User: The target is a LysR family transcriptional regulator from Actinomycetes.

Target sequence: MPHSEPDASTAPLDISLLRTFLAVHRAGSFTAAARLLGLSQPTVTTQMRSLEEQLGRELFERQPRGVVPTSVADELAAEVAAPLDALAAVADRRGAGADQPPDRSE

Starting binder sequence: MSEIVDEFFSVLSELLRKRGSEEELRRAIKKLKEKAAEMGLSEEAELAERIVRRLFNFVRRNA

Predicted starting complex, target first:
Amino acid sequence: MPHSEPDASTAPLDISLLRTFLAVHRAGSFTAAARLLGLSQPTVTTQMRSLEEQLGRELFERQPRGVVPTSVADELAAEVAAPLDALAAVADRRGAGADQPPDRSE
Amino acid sequence: MSEIVDEFFSVLSELLRKRGSEEELRRAIKKLKEKAAEMGLSEEAELAERIVRRLFNFVRRNA
Repeated sequence: MPHSEPDASTAPLDISLLRTFLAVHRAGSFTAAARLLGLSQPTVTTQMRSLEEQLGRELFERQPRGVVPTSVADELAAEVAAPLDALAAVADRRGAGADQPPDRSE
Repeated sequence: MSEIVDEFFSVLSELLRKRGSEEELRRAIKKLKEKAAEMGLSEEAELAERIVRRLFNFVRRNA
């Protein structure tokens, strides 16, 4: 049945897509990442396809037992994880009004 | 997330869609970093720049 494609592939690239990507890469599953982020699993799937289209590269391969990151995804995660984590820490500091995080004992 | 970080990603998204040059990206980032400095958000801007440049390079390597 011909049906119009969802417009998620034309959505602007934003930091939320990268945060979802990193959660998927770290958790090893779309379902686990969705639970961590408070999103539905279909939303995570749509976000990952949108990111892949905007980067022009596949980040995850579909397999019978789930998704497996490509070598491109491993490279991307290695490059963006630290600055994404740092941005999250800065946002928490500003949102909490604290002058510093409570211990940095992560 | 900070509105300035969202602006960095909006610039990236636009330039990827129109196949903009690395020079166009650098100019837009410079303006956003100046704006961020005026808002006291230089740390966020530096981190956003790192991410955006790395994403841009990912796309260029595949194009």

Model: All structures and outcomes here are computed predictions, and none comes from an experiment.

User: What happens with L55A and F58Y in the binder?

Model: Binder Leu55 rests against target Leu18, and Phe58 against target Val72, Glu75 and Leu76. With both edits, computed binding goes down. Ala55 makes no lasting contact, Tyr58 loses Leu76, and several contacts with target Arg94 disappear. Thinner nonpolar packing probably outweighs a new hydrogen bond from binder Ser13 to target Gln54.

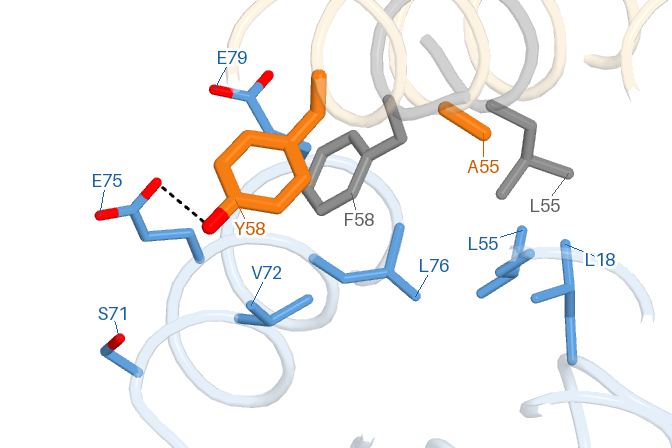
F58Y and L55A near target Leu18, Val72, Glu75 and Leu76, with old side chains gray, new ones orange and target residues blue. Only one of the repeated predictions is pictured each time, with dashes for its possible hydrogen bonds; some don't hold up in repeat predictions, and the text doesn't count them.

User: What about E44L with R54H?

Model: Binder Glu44 lies against target Leu87, Val90 and Arg94, forming a salt bridge with the arginine. Binder Arg54 hydrogen-bonds to the backbone of target Glu79. Computed binding falls. Leu44 keeps only the two nonpolar neighbors, and His54 touches Glu79 without the hydrogen bond. Either lost polar link could be responsible.

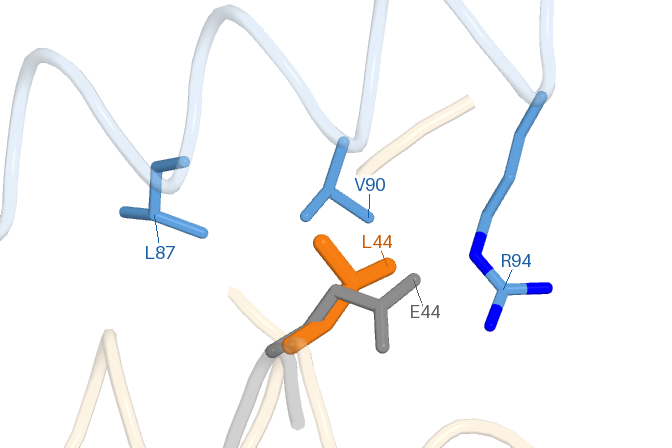
E44L beside target Leu87, Val90 and Arg94.

User: And M1F with N62W?

Model: Binder Met1 touches target Ala91, while Asn62 hydrogen-bonds to target Arg57. The pair lowers computed binding. Phe1 reaches target Ile15, Arg19 and Ala88, but Trp62 merely leans on Arg57. The added aromatic surface may not repay the missing hydrogen bond.

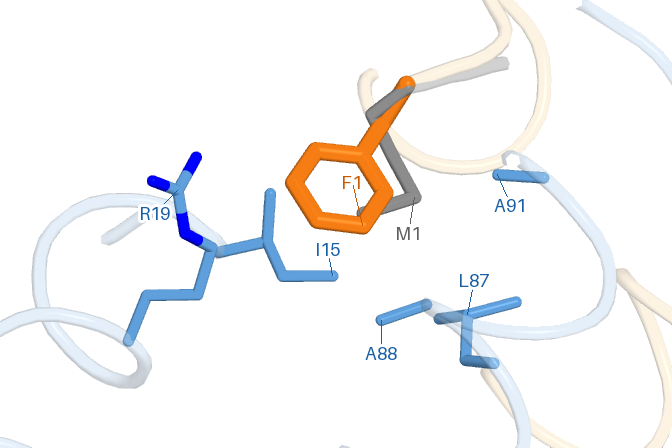
M1F with target Ile15, Arg19, Ala88 and Ala91.

User: How do L12I and R54K fare?

Model: Binder Leu12 sits against target Leu13, and Arg54 bonds to the backbone of target Glu79. Computed binding is about unchanged, so the starting sequence remains the working design. Ile12 only grazes Leu13, while Lys54 trades the hydrogen bond for a salt bridge with Glu79. Keeping the positive charge plausibly makes this a tolerable exchange.

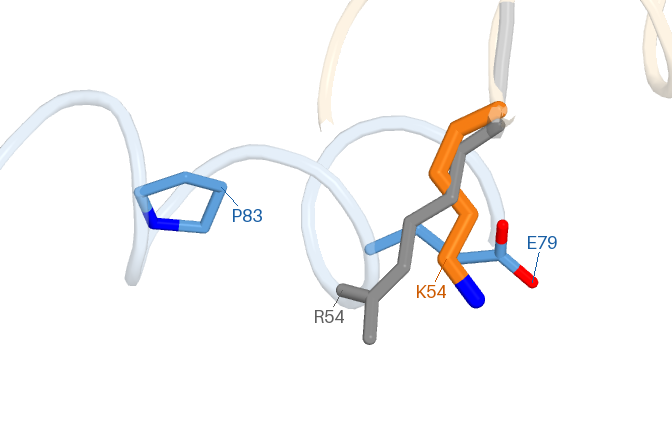
R54K near target Glu79 and Pro83.

User: Suppose the edits are L47W and N62D.

Model: Binder Leu47 covers target Pro83, Ala86 and Leu87, and Asn62 hydrogen-bonds to target Arg57. Computed binding holds level, and neither edit is kept. Trp47 meets the same three residues, so its bulk finds no new partner. Asp62 forms a salt bridge with Arg57, which may simply stand in for the old bond.

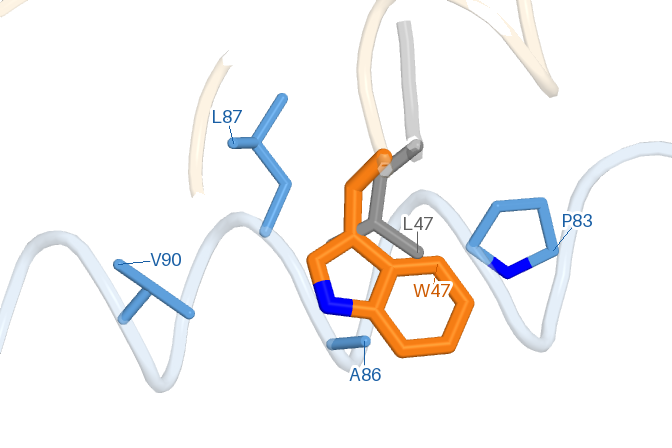
L47W against target Pro83, Ala86 and Leu87.

User: What do F9Y and S13T do?

Model: Binder Phe9 contacts target Leu13, Asp14, Ile15 and Leu18. Binder Ser13 touches that same Leu13 and hydrogen-bonds to its backbone. Here computed binding goes down. Thr13 preserves the bond but shifts toward target Pro12, and neither new side chain packs against Leu13. Leaving that leucine less covered is a likely cost.

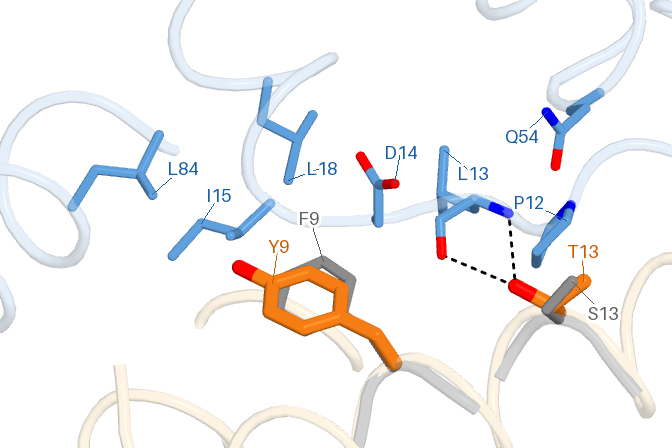
F9Y and S13T near target Pro12, Leu13, Asp14, Ile15 and Leu18.

User: How about E44Q with L55G?

Model: Binder Glu44 pairs with target Arg94, and binder Leu55 touches target Leu18. The variant shows a drop in computed binding. Neutral Gln44 retains target Leu87 and Val90 but loses Arg94, while Gly55 has no stable contact. Glycine also tends to loosen helices, so both edits are suspects, despite a new backbone hydrogen bond from binder Asn62 to target Arg57.

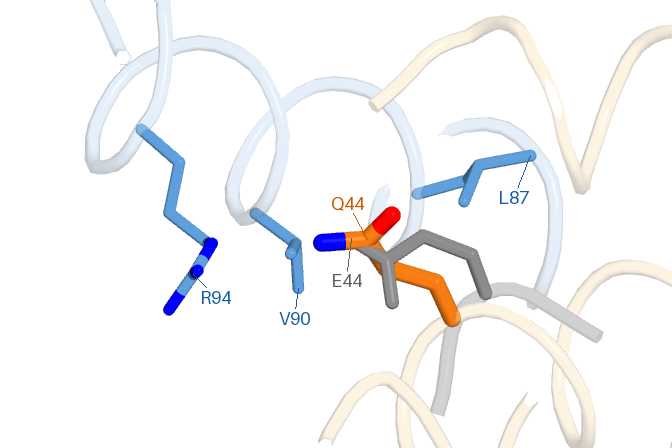
E44Q beside target Leu87, Val90 and Arg94.

User: What comes of M1P and L47I?

Model: Binder Met1, in the terminal loop, touches target Ala91, and Leu47 lies on target Pro83, Ala86 and Leu87. Computed binding goes up, and both edits enter the working design. Pro1 has no regular partner, and Ile47 keeps the same three neighbors. Isoleucine's branching may fit this nonpolar patch better, but the contacts don't explain the gain.

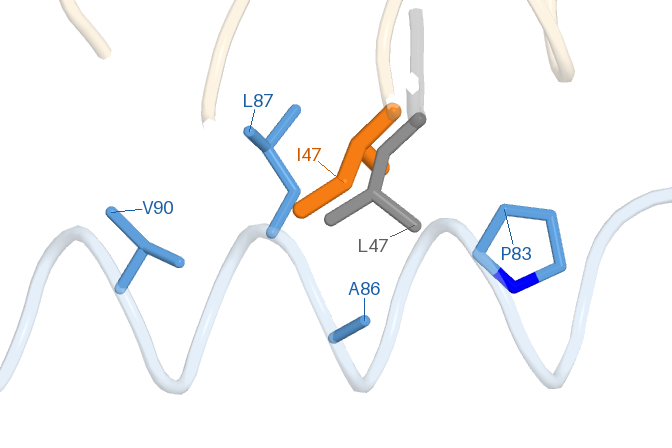
L47I against target Pro83, Ala86 and Leu87.

User: And R50V with L55V?

Model: Binder Arg50 only brushes target Pro83, while binder Leu55 rests on target Leu18. Computed binding rises, so the working design takes both valines. Val50 now packs against Pro83, and Val55 lightly touches target Leu13, Leu18, Leu55, Leu76 and Val80. A nonpolar side chain probably suits the proline ring, and valine at 55 may retain enough bulk for its hydrophobic surroundings where alanine and glycine do not.

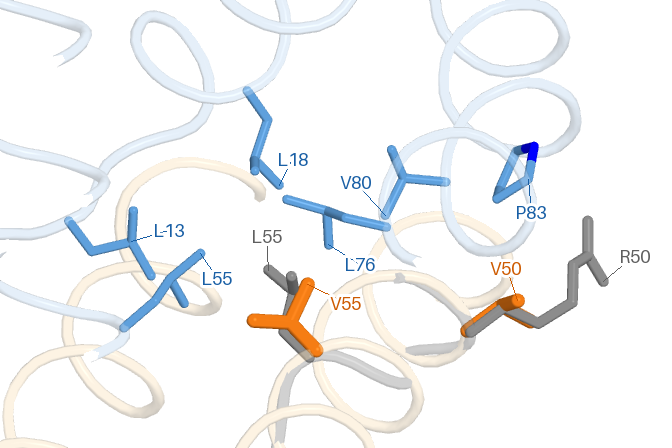
L55V and R50V among target Leu13, Leu18, Leu55, Leu76, Val80 and Pro83.

User: What is the effect of V5E and E44W?

Model: Binder Val5 contacts target Ile15 and Leu87, and Glu44 spans target Leu87, Val90 and Arg94. Computed binding goes down sharply. Glu5 keeps only Ile15, Trp44 keeps only Leu87, and binder Phe9 loses target Leu18. The likely trouble is a charge placed on a hydrophobic patch, together with the loss of the Arg94 salt bridge.

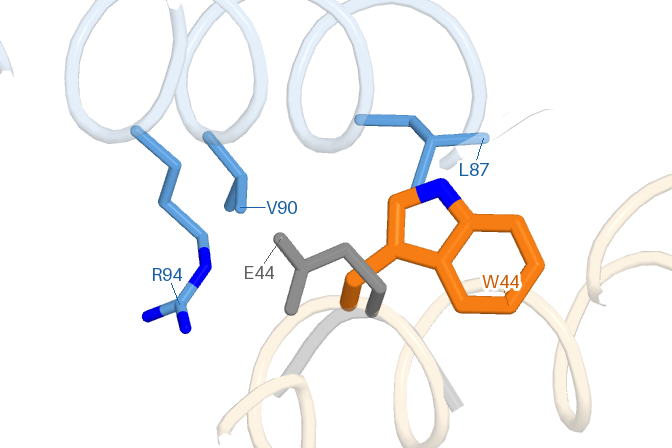
E44W with target Leu87, Val90 and Arg94.

User: How does F9M with L16I turn out?

Model: Binder Phe9 lies against target Leu13, Asp14, Ile15 and Leu18, while Leu16 just reaches target Leu13. This pair raises computed binding and joins the working design. Met9 holds all four contacts, and Ile16 adds faint ones with target Gln54 and Leu55. Flexible methionine may follow this surface better than a rigid ring, though its share of the gain cannot be separated.

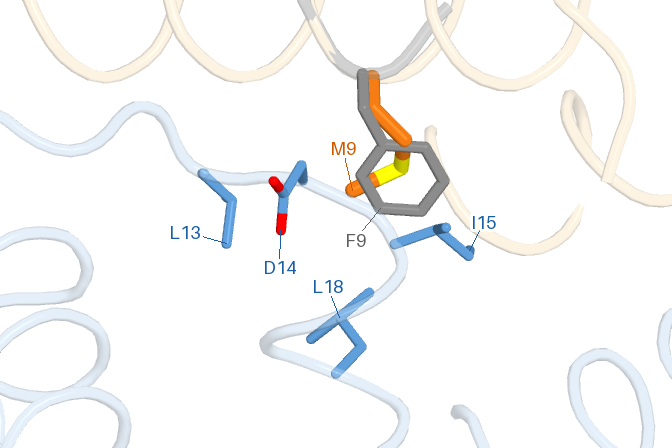
F9M against target Leu13, Asp14, Ile15 and Leu18.

User: What about R54E and R61E?

Model: Binder Arg54 bonds to the backbone of target Glu79, and in the working design Arg61 forms salt bridges with target Glu75 and Glu79. There is a large fall in computed binding. Glu54 puts a negative charge near Glu79, and Glu61 has no lasting contact. Binder Met9 also loses target Leu18. This acidic stretch of the target very likely repels the reversed charges.

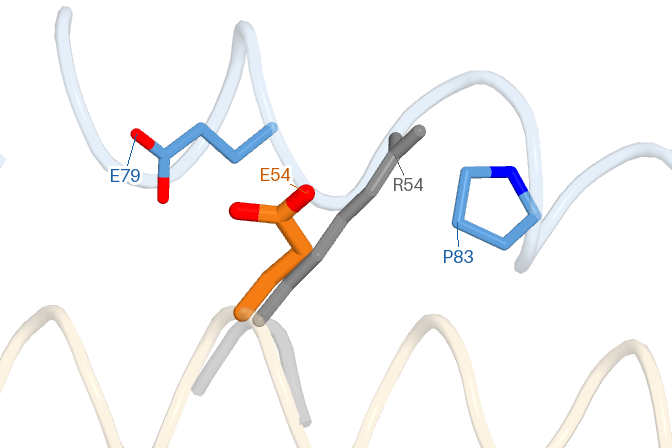
R54E near target Glu79 and Pro83.

User: And if the edits are S13E and L41Y?

Model: Binder Ser13 hydrogen-bonds to the backbone of target Leu13, and Leu41 grazes target Arg94. Computed binding barely moves, leaving the working design as it is. Glu13 touches Leu13 without the bond, Tyr41 settles against Arg94, and binder Arg54 gains a salt bridge with target Glu79. These gains and losses may cancel.

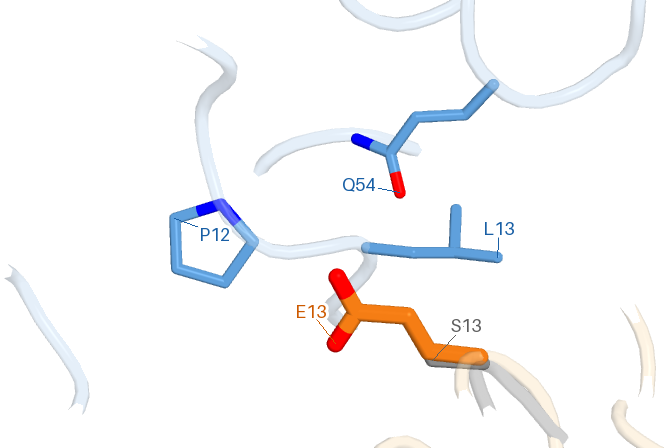
S13E near target Pro12, Leu13 and Gln54.

User: What happens with E44A and N62E?

Model: Binder Glu44 has its salt bridge with target Arg94, and Asn62 now hydrogen-bonds to both target Arg57 and Glu75. Computed binding declines. Ala44 is left with a faint touch on target Leu87. Glu62 forms a salt bridge with Arg57 but comes close to the like-charged Glu75. The lost contacts at 44 and this repulsion could both contribute.

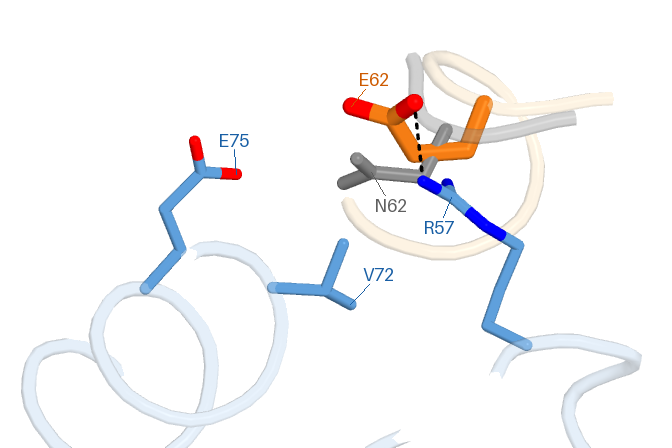
N62E with target Arg57, Val72 and Glu75.

User: How about I16V with L41F?

Model: Binder Ile16 lightly touches target Leu13, Gln54 and Leu55, and Leu41 brushes target Arg94. Computed binding stays much the same, and the edits are not carried forward. Val16 gives up target Leu55, while Phe41 lies against Arg94. As with tyrosine, a ring at 41 adds contact without an evident benefit, suggesting that this position is peripheral.

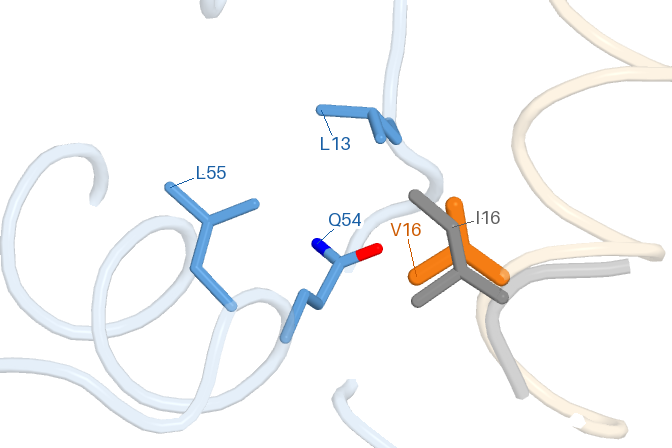
I16V near target Leu13, Gln54 and Leu55.

User: What do V5F and R54K give?

Model: Binder Val5 touches target Ile15 and Leu87, and Arg54 bonds to the backbone of target Glu79. Computed binding drops steeply. Lys54 again forms a salt bridge with Glu79, but Phe5 loses Ile15, binder Met9 loses target Leu18, and binder Asp6 ends up near the like-charged target Asp14. Since R54K appears earlier in a neutral variant, the likelier cause is the bulky ring shifting the binder's first helix.

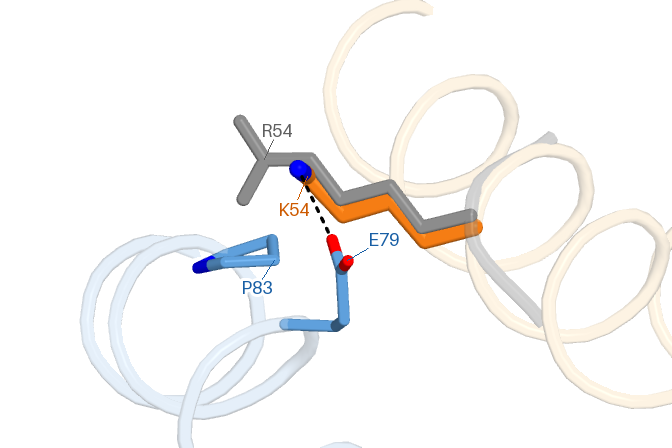
R54K beside target Glu79 and Pro83.

User: And V50A with N62F?

Model: Binder Val50 sits on target Pro83, and Asn62 hydrogen-bonds to target Arg57 and Glu75. Computed binding goes down. Ala50 scarcely reaches Pro83, and Phe62 rests on Arg57 and target Val72 without the hydrogen bonds. Reduced packing and lost polar links are both plausible causes.

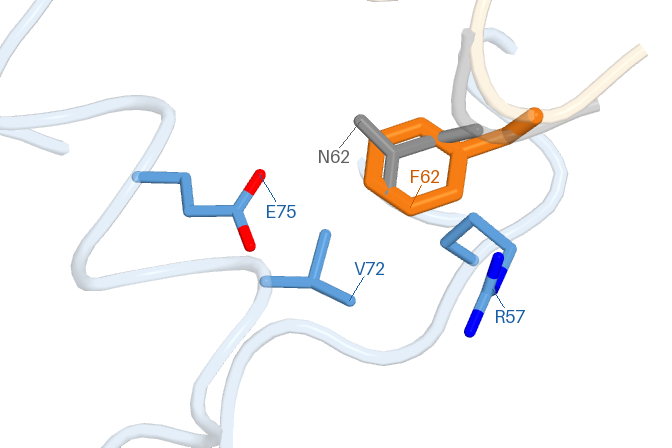
N62F with target Arg57, Val72 and Glu75.

User: Which design is best overall, and what does this target want from a binder?

Model: The best is the working design carrying M1P, F9M, L16I, L47I, R50V and L55V. Its computed binding is far above that of the start, and its interface is predicted with confidence.

Final binder sequence: PSEIVDEFMSVLSELIRKRGSEEELRRAIKKLKEKAAEMGLSEEAEIAEVIVRRVFNFVRRNA

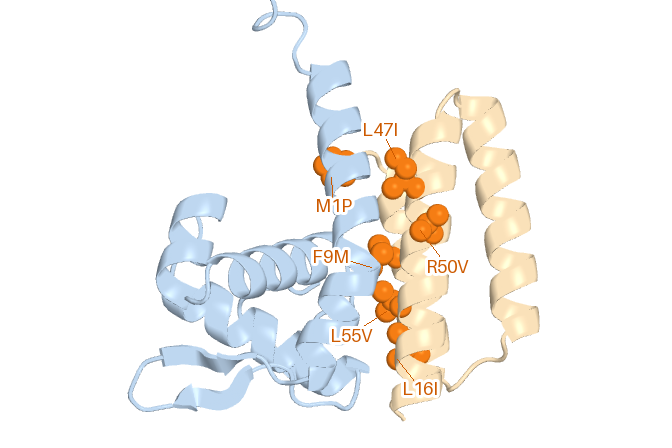
The whole final complex, with the target pale blue, the binder pale orange and side chains that differ from the start as orange spheres.

Because the edits come in pairs, preferences at single positions are inferences. The predictions favor a hydrophobic center built from modestly sized side chains. On the binder's first helix, Val5, Met9 and Leu12 together cover target Leu13, Ile15, Leu18 and Leu87, while Ser13 bonds to the backbone of target Leu13. On its third helix, Ile47, Val50 and Ile51 cover the patch formed by target Pro83, Leu84, Ala86 and Leu87. Binder Val55 makes light nonpolar contacts, and Phe58 lies on target Val72, Glu75 and Leu76.

Around that center, the predictions favor matched charges: binder Glu43 and Glu44 facing target Arg93 and Arg94, and positive side chains at binder positions 54 and 61 facing target Glu75 and Glu79. Binder position 62 appears to suit a short polar residue such as asparagine, which can bond to both target Arg57 and Glu75.

They disfavor a charge or a large ring at binder position 5, acids at 54 and 61, aromatic rings at 62, and shrinking 55 to alanine or glycine. Every variant that replaces Glu44 loses its salt bridge with target Arg94 and has lower computed binding.